# Designing a nanobody against a reactive intermediate/imine deaminase

The target is a reactive intermediate/imine deaminase from Actinomycetes.

Target sequence: MSDVVRTQFADGRTRPYSASAAAGGTIFLCGQVPTRADGTTPADIAGQVRQAFDNLEAVLAEAGSTLSHLLKLTVYLADLDEFDAYNAAYLARLEGHPLPPRTTVQVAGFRGDKRIEIDAVAASTT

Starting nanobody, numbered sequentially rather than by an antibody scheme: EVQLVESGGGTVQPGGSLRLSCEVSGTYRGILLMGWDRQAPGKQRELVATIIGGVSIIYADSVKGRFAISRDKDKNTVYLEMNNLKPEDTAVYYCDVFYIGDPDDIVRSSWGQGTQVTVSS

Predicted complex (target, then binder):
């Protein structure tokens, strides 16, 4: 039976899902949305990309990993017409890191004013 | 490591045109994005135009329809054709690149030293 280690959210709120779950050195993270600590969301896709990755990085750190240890990214966009702006912000945000395997698709929608959500799998650094 | 060589700046009258160029050389696994930023005196640096993967293009709203970015298919050279220039286009224009490092595969960026564009009557 493999041991599963879970992390919870830093804000202390109980949610019907964990922030991450890991087994065998592989970490699965909950979807990362571009919500700031004050509950607001950046207005444009480039700002939302930066914020979603900042949030991803924070959850990775709590789980014992980094942006350099991503094994897979799945990116959901509200609108593929924003792909080029998303892609430019993504490349800029990953400066200093290797590029992980990535899938990007458009979804039917998000709640509120979100334009992006990031689903990630990472390797433990320990 | 990469080097950027910019050229094509100068002084023109309002309504005039300039073509900037930037050649990327050095050691890298691949170029992810090339583009141009500018900084006017007392202003923050702003994106002007970016080409991603050689085909995807982003322009700042203030230059759409007047500026055109392009890349030489056989070389890592990016061009910025600037038409109908206005006094507010006066700035130092910087070539930039994001690339995949060799051999470490790390995303890196580099900036040119800049070329002055002056639009005055």
């Amino acid at each position: 039976m493999s041991d599963v280690v879970r992390t919870q959210f830093a804000d202390g709120r109980t949610r019907p899902y964990s922030a991450s779950a890991a087994a065998g050195g592989t970490i699965f993270l909950c979807g990362q949305v571009p919500t700031r600590a004050d509950g607001t969301t950046p207005a444009d896709i480039a700002g939302q990309v930066r914020q979603a990755f900042d949030n991803l990085e924070a959850v990775l750190a709590e789980a014992g990993s980094t942006l350099s240890h991503l094994l897979k990214l799945t990116v959901y966009l509200a609108d593929l017409d924003e792909f080029d702006a998303y892609n430019a912000a993504y490349l800029a945000r990953l400066e200093g890191h290797p590029l992980p395997p990535r899938t990007t698709v458009q979804v039917a929608g998000f709640r509120g004013d979100k334009r992006i959500e990031i689903d990630a799998v990472a390797a433990s650094t320990t | 490591e990469v080097q950027l060589v910019e050229s094509g700046g100068g002084t023109v009258q309002p309504g005039g045109s300039l073509r900037l160029s930037c050649e990327v050389s050095g050691t890298y696994r691949g170029i992810l994005l090339m583009g141009w930023d500018r900084q006017a005196p007392g202003k923050q640096r702003e994106l002007v135009a970016t080409i991603i993967g050689g085909v995807s293009i982003i322009y700042a709203d203030s230059v759409k329809g007047r500026f055109a970015i392009s890349r030489d298919k056989d070389k890592n050279t990016v061009y910025l054709e600037m038409n109908n220039l206005k006094p507010e286009d006066t700035a130092v224009y910087y070539c930039d690149v994001f690339y995949i490092g060799d051999p470490d595969d790390i995303v890196r960026s580099s900036w040119g030293q800049g070329t002055q564009v002056t639009v005055s009557s």

Nothing here was tested at the bench: all structures and all effects on binding are a model's predictions.

## Design 1

Problem: What happens when the starting binder takes S56G in CDR2, with F98Y and D105N in CDR3?

Solution: The combination is computed to be favorable and becomes the incumbent. Binder position 56 gives up its hydrogen bond to target D84 and now only grazes it. Y98, which adds a hydroxyl to the ring, keeps target A92 and E95 but leaves L91. N105 drops a negative charge while still just brushing target H97, P98 and L99. These contacts do not explain the gain, and no mutation can be credited alone.

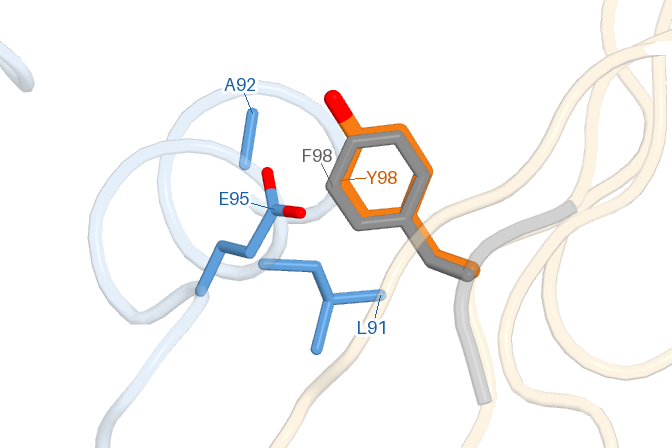
F98Y beside target L91, A92 and E95, with the old side chain in gray, the new one in orange and target residues in blue. These views use one predicted model apiece and draw its polar contacts as dashes; only those that persist from model to model count as bonds in the text.

## Design 2

Problem: How does the incumbent respond to I106R in CDR3?

Solution: The change is computed to be neutral, so it is not kept. Like isoleucine, arginine lies against the target loop at G96, H97 and P98. Its polar tip adds hydrogen bonds to target S68 and the G96 backbone. Those bonds may only repay the cost of taking a flexible, charged group out of water.

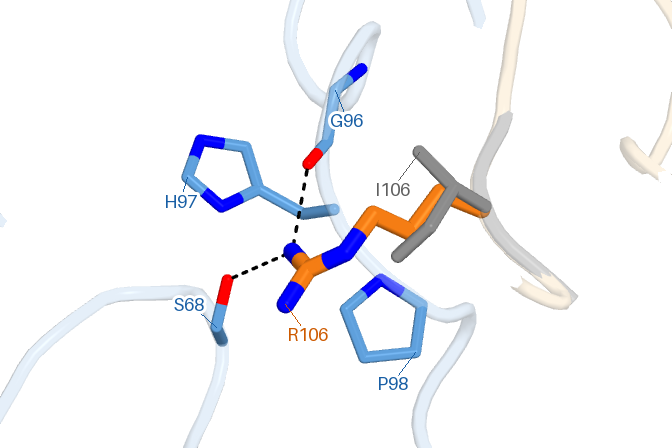
I106R with target S68, G96, H97 and P98.

## Design 3

Problem: What if I106R is paired with S109H, also in CDR3?

Solution: This pair is computed to be favorable, and both mutations enter the incumbent. R106 makes the same bonds as in design 2. Binder S109 had hydrogen-bonded to target E95, including through the backbone, whereas H109 rests against that glutamate. Binder I100 also loses contact with target L99. Since I106R alone made no difference, histidine appears to tip the balance, on its own or together with arginine. Its ring may cover E95 better than a small serine can.

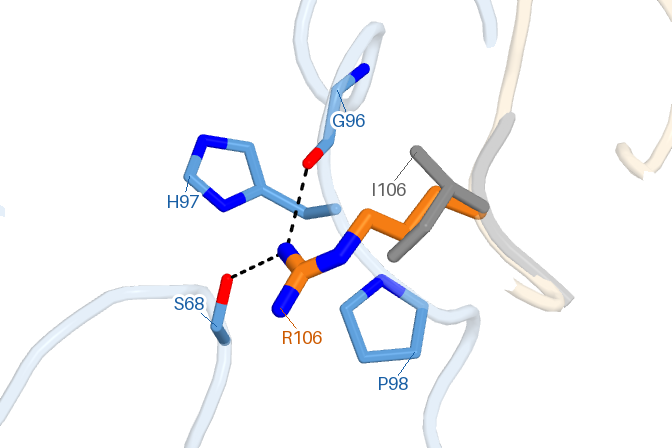
I106R with target S68, G96, H97 and P98.

## Design 4

Problem: What comes of two CDR2 mutations, V55S and I58V?

Solution: Their joint effect is computed to be negligible, and the incumbent stands. Binder position 55 has no lasting contact with either side chain. The shorter V58 meets target A85 as well as D84, while binder I52 gains contact with D84 and I57 forms a backbone hydrogen bond to it. A longer set of contacts need not mean a better design.

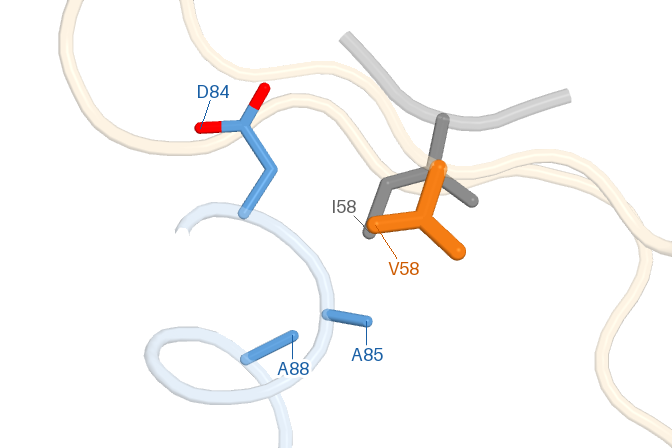
I58V near target D84, A85 and A88.

## Design 5

Problem: How does the binder fare with L33I in CDR1, I57Y in CDR2 and V107L in CDR3?

Solution: The trio is computed to be strongly unfavorable and is discarded. The model finds no reliable binding arrangement, so only the old contacts can guide us. Binder L33 sat on target A88, and I57 skimmed D84. V107 nestled among target L94, E95 and L99, with backbone hydrogen bonds to G96 and H97. A longer leucine might disturb that pairing, but the other mutations could also be responsible.

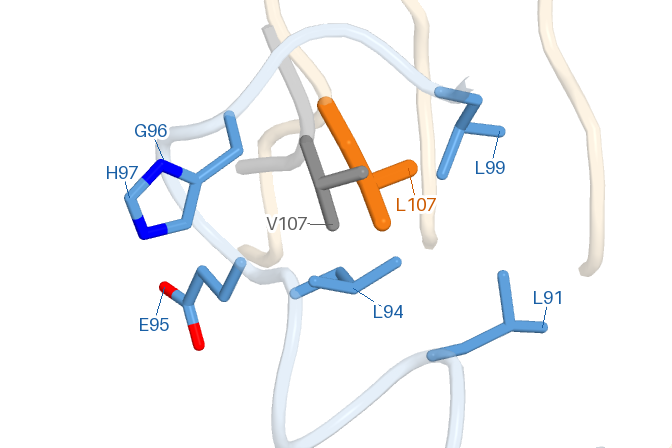
V107L among target L91, L94, E95, G96, H97 and L99.

## Design 6

Problem: What is the effect of M34L in CDR1 together with I52V in CDR2?

Solution: Computed to be favorable, both mutations join the incumbent. Neither methionine nor leucine at binder position 34 steadily touches the target. I52 lay against N87, A88 and L91 on the target helix; V52, one carbon smaller, keeps N87 and A88. Binder Y98 also gains packing against target E95. A smaller hydrophobic group may let the binder settle more comfortably, or L34 may help from within the fold. This design cannot separate the two.

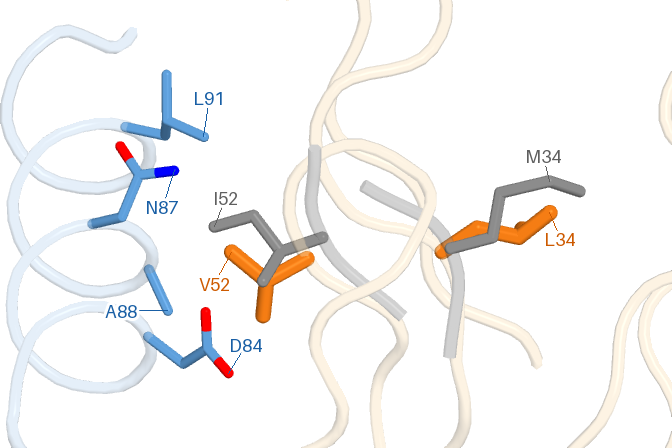
I52V and M34L, with target D84, N87, A88 and L91.

## Design 7

Problem: Does I31L in CDR1 change the prediction?

Solution: The swap is computed to be neutral and is left behind. Binder position 31 makes no persistent target contact before or after. Moving a branch within a hydrophobic side chain plausibly matters little when the target is out of reach.

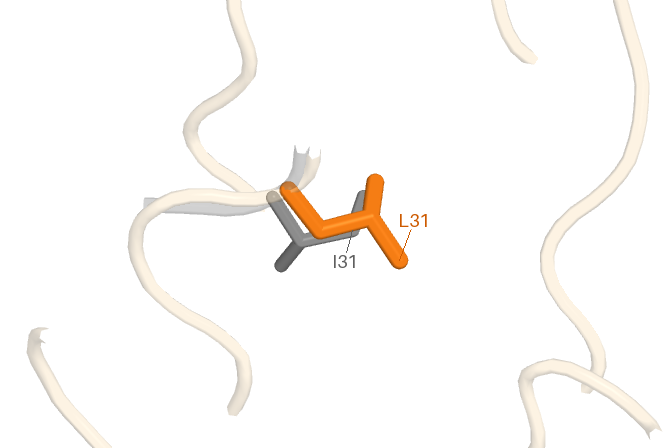
I31L, with no target residue close enough to be drawn.

## Design 8

Problem: What follows from V52N in CDR2 and V107T in CDR3?

Solution: Together they are computed to be highly unfavorable, and neither is kept. The binder can no longer be placed with confidence. V52 had covered target N87 and A88, and V107 had sat by L94, E95 and L99. Both replacements are close to valine in size but polar. Burying an amide or hydroxyl without a partner is costly, which could explain the loss at either site.

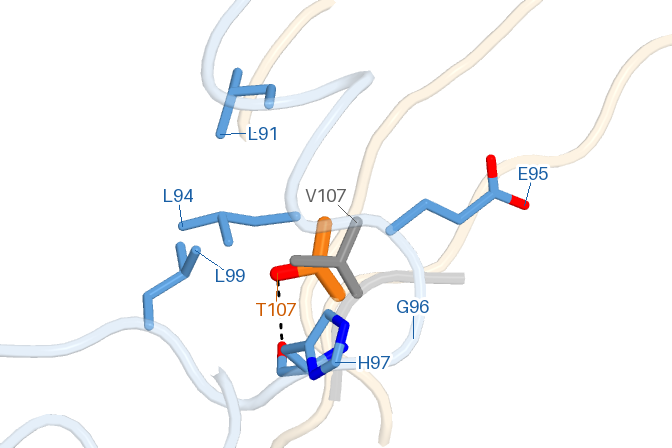
V107T among target L91, L94, E95, G96, H97 and L99.

## Design 9

Problem: Where do G56Y in CDR2 and H109R in CDR3 take the design?

Solution: The result is computed to be unfavorable, so the incumbent remains. Y56 presses on target D84, which glycine hardly reached, and R109 lies against target E95 as histidine did. Meanwhile binder V52 loses target N87, and I58 loses D84. The bulky tyrosine may make its contact at its neighbors' expense, though the arginine is not ruled out.

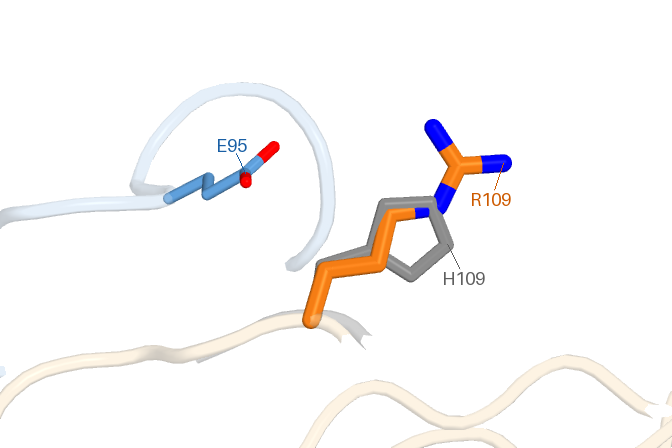
H109R beside target E95.

## Design 10

Problem: What do L33V in CDR1, G56H in CDR2 and R106M in CDR3 do together?

Solution: This set is computed to be strongly unfavorable and is dropped. Binder L33 covered target A88 and L91, but the shorter valine only grazes L91. H56 gains a hydrogen bond to target D84. M106 keeps target G96 and H97 while losing P98 and arginine's hydrogen bonds. Binder V52 comes away from target N87 and A88, and Y98 trades E95 for L91. The grip on the helix seems to loosen more than a new bond can offset, with no single mutation clearly to blame.

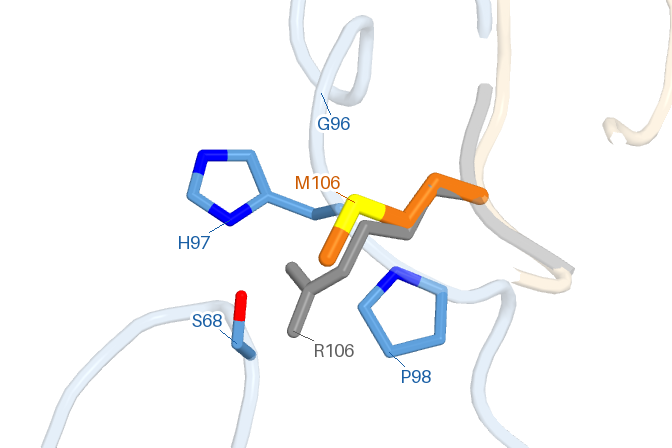
R106M with target S68, G96, H97 and P98.

## Design 11

Problem: How do three CDR3 mutations, Y99F, R106I and H109R, compare with the incumbent?

Solution: They are computed to be about even with it and are not adopted. Binder position 99 has no stable target contact, with or without its hydroxyl. I106 gives up the bonds to target S68 and G96 but still covers G96, H97 and P98, and R109 stays against E95. The preserved packing may matter more than the lost bonds.

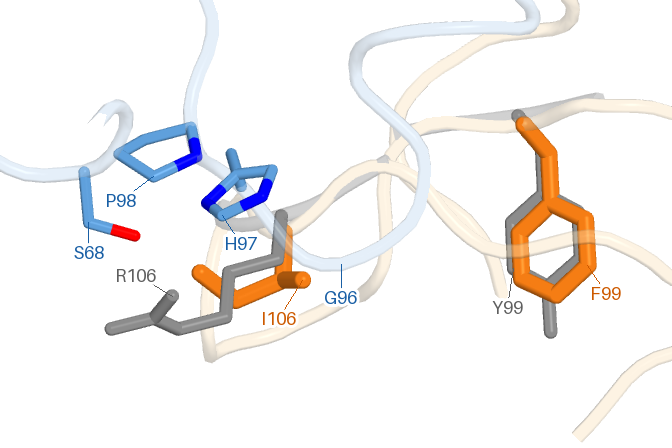
R106I and Y99F, with target S68, G96, H97 and P98.

## Design 12

Problem: What does G53V in CDR2 do by itself?

Solution: This single mutation is computed to be severely unfavorable and is rejected. Neither residue at binder position 53 holds a contact with the target, yet the neighbors shift: V52 loses target A88, and V55 meets target F83. Glycine permits backbone angles and tight spaces that branched valine does not, so the likely cause is a reshaped CDR2.

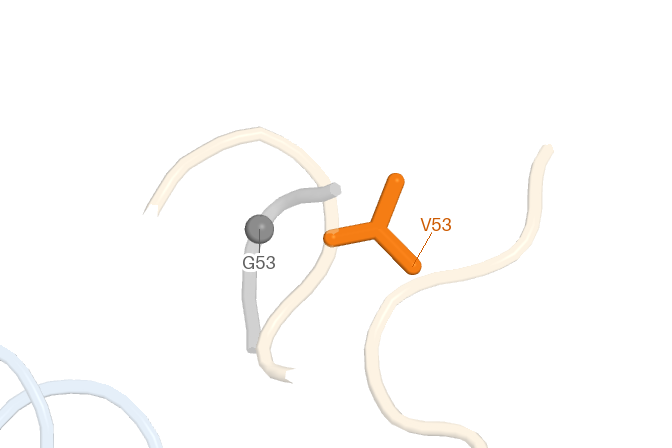
G53V, with no target residue near enough to be drawn.

## Design 13

Problem: What happens when I58V in CDR2 is made alone?

Solution: It is computed to be favorable and passes into the incumbent. Binder I58 touches target D84 and A85 in this background, while valine keeps only D84. A shorter side chain may ease the fit against the helix, although the contacts do not establish that. The same mutation brought no gain in design 4, where it came with V55S and preceded M34L and I52V, so context appears to matter.

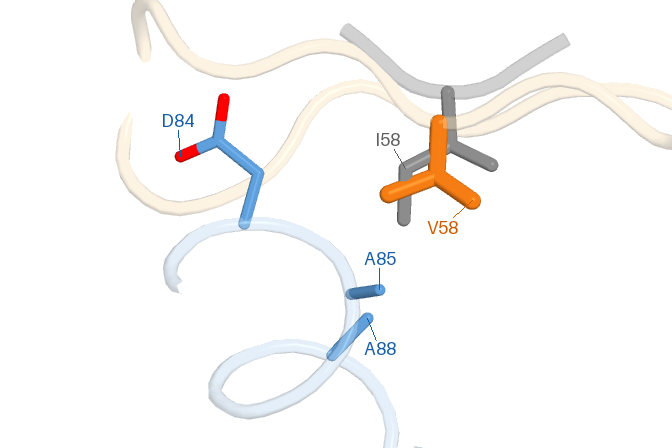
I58V near target D84, A85 and A88.

## Design 14

Problem: How does the incumbent take R106I and H109R in CDR3, with Y99 left in place?

Solution: The pair is computed to be neutral, and the incumbent is unchanged. I106 again covers target G96, H97 and P98 without arginine's hydrogen bonds, and R109 leans on target E95. Arginine at 109 has now twice been tolerated alongside I106, which hints that G56Y was the trouble in design 9.

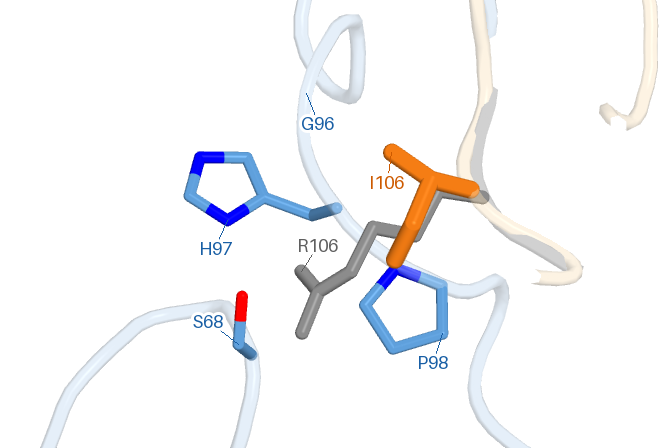
R106I with target S68, G96, H97 and P98.

## Design 15

Problem: What is the outcome of V107G in CDR3?

Solution: The mutation is computed to be strongly unfavorable and is set aside. No dependable complex emerges. Glycine could in principle still bond to the backbone of target G96 and H97, but it has no side chain to place among L94, E95 and L99, and it makes the chain more flexible. Valine probably both fills this spot and steadies the backbone pairing.

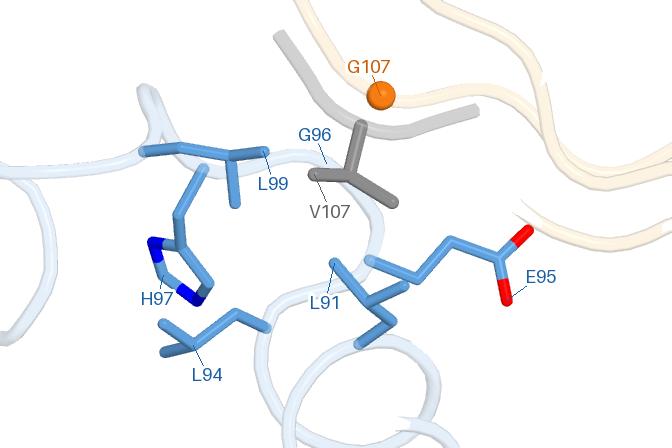
V107G among target L91, L94, E95, G96, H97 and L99.

## Design 16

Problem: How does L32P in CDR1 affect the binder?

Solution: Proline is computed to be highly unfavorable here, so leucine stays. The model cannot settle on a bound position. Binder L32 had reached target L91 and L99, touching both helix and loop. Proline is shorter, lacks a backbone NH and restricts the chain, so it may remove that hydrophobic contact, distort CDR1, or both.

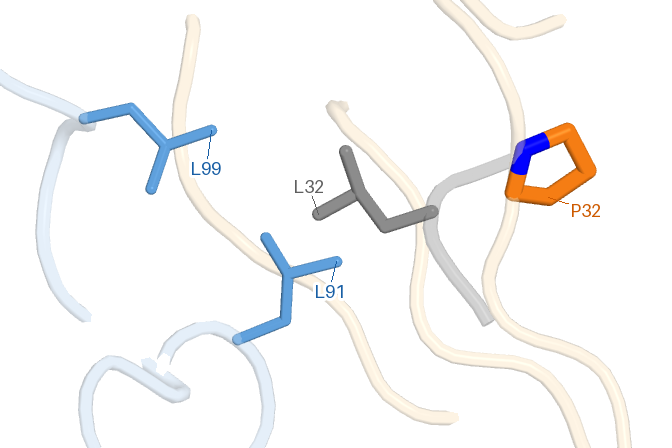
L32P with target L91 and L99.

## Design 17

Problem: What results from G56K in CDR2 combined with V107D in CDR3?

Solution: The two are computed to be strongly unfavorable and are not carried forward. The bound arrangement is too uncertain to show whether K56 reaches target D84, which glycine only brushed. D107 would put a negative charge beside target L94, L99 and the like-charged E95. That mismatch is a plausible cause, though lysine's share is unknown.

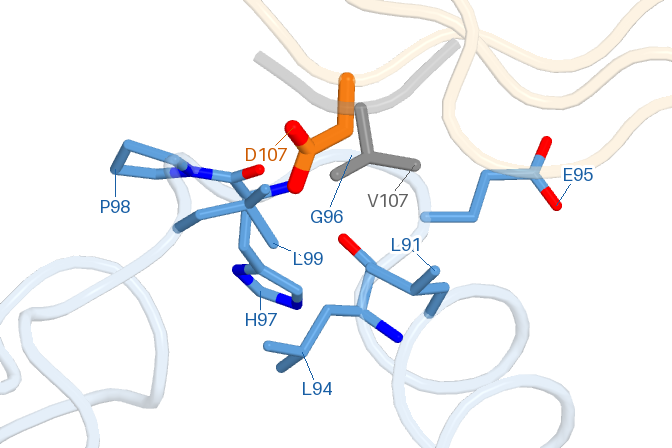
V107D, laid onto the earlier design's pose, with target L91, L94, E95, G96, H97, P98 and L99.

## Design 18

Problem: What do we get from L33F in CDR1, V52L in CDR2 and R106D in CDR3?

Solution: This combination is computed to be severely unfavorable, leaving the incumbent in place. No trustworthy binding mode is found. Binder L33 had met target A88 and L91, and V52 had met N87 and A88, so enlarging both may crowd the helix. Aspartate at 106 is short and cannot donate arginine's hydrogen bonds to target S68 and G96. Any of the three could contribute.

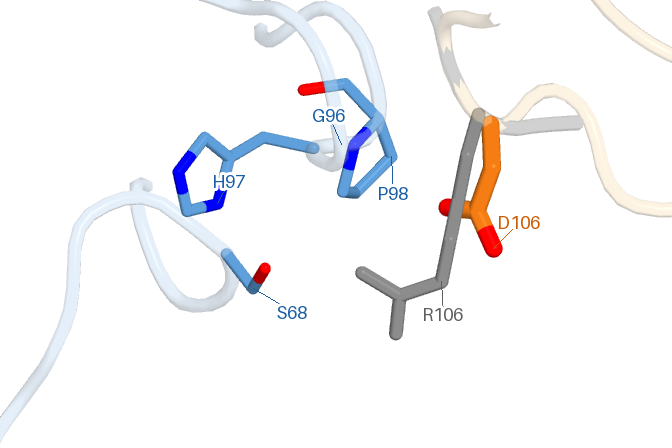
R106D, laid onto the earlier design's pose, with target S68, G96, H97 and P98.

## What this target wants from a binder

The best overall is design 13, which carries M34L, I52V, S56G, I58V, F98Y, D105N, I106R and S109H. It is computed to be far more favorable than the start, and its interface is predicted with confidence.

Final sequence: EVQLVESGGGTVQPGGSLRLSCEVSGTYRGILLLGWDRQAPGKQRELVATIVGGVGIVYADSVKGRFAISRDKDKNTVYLEMNNLKPEDTAVYYCDVYYIGDPDNRVRHSWGQGTQVTVSS

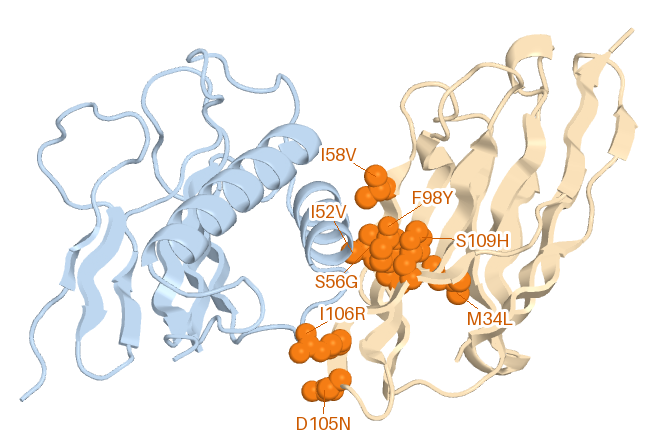
The whole final complex, with the target in pale blue, the binder in pale orange and side chains that differ from the start as orange spheres.

The predictions favor a binder that grips both the target helix from D84 to L94 and the loop from E95 to L99. On the loop, they favor valine at binder position 107, tucked among target L94, E95 and L99 and paired by its backbone with G96 and H97. Every design that replaced it fared far worse, although only glycine was tried alone. Binder position 106 suits a side chain that covers target G96, H97 and P98, with arginine and isoleucine doing about equally well. Against target E95, histidine at binder position 109 is favored, and arginine is tolerated alongside I106.

On the helix, the predictions favor modest aliphatic side chains: binder L32 on target L91 and the loop's L99, L33 on A88 and L91, V52 on N87 and A88, and V58 on D84. Binder Y98 adds an aromatic ring over target A92 and E95.

They argue against proline at binder position 32 and against valine in place of G53, even though that glycine holds no target contact. Less certainly, because the mutations came in groups, they disfavor polar residues at 52 and 107, large ones at 56, replacements for L33, and methionine or aspartate at 106. Extra hydrogen bonds alone bring no predicted gain here; preserving close packing and the shape of the binder's loops appears to count for more.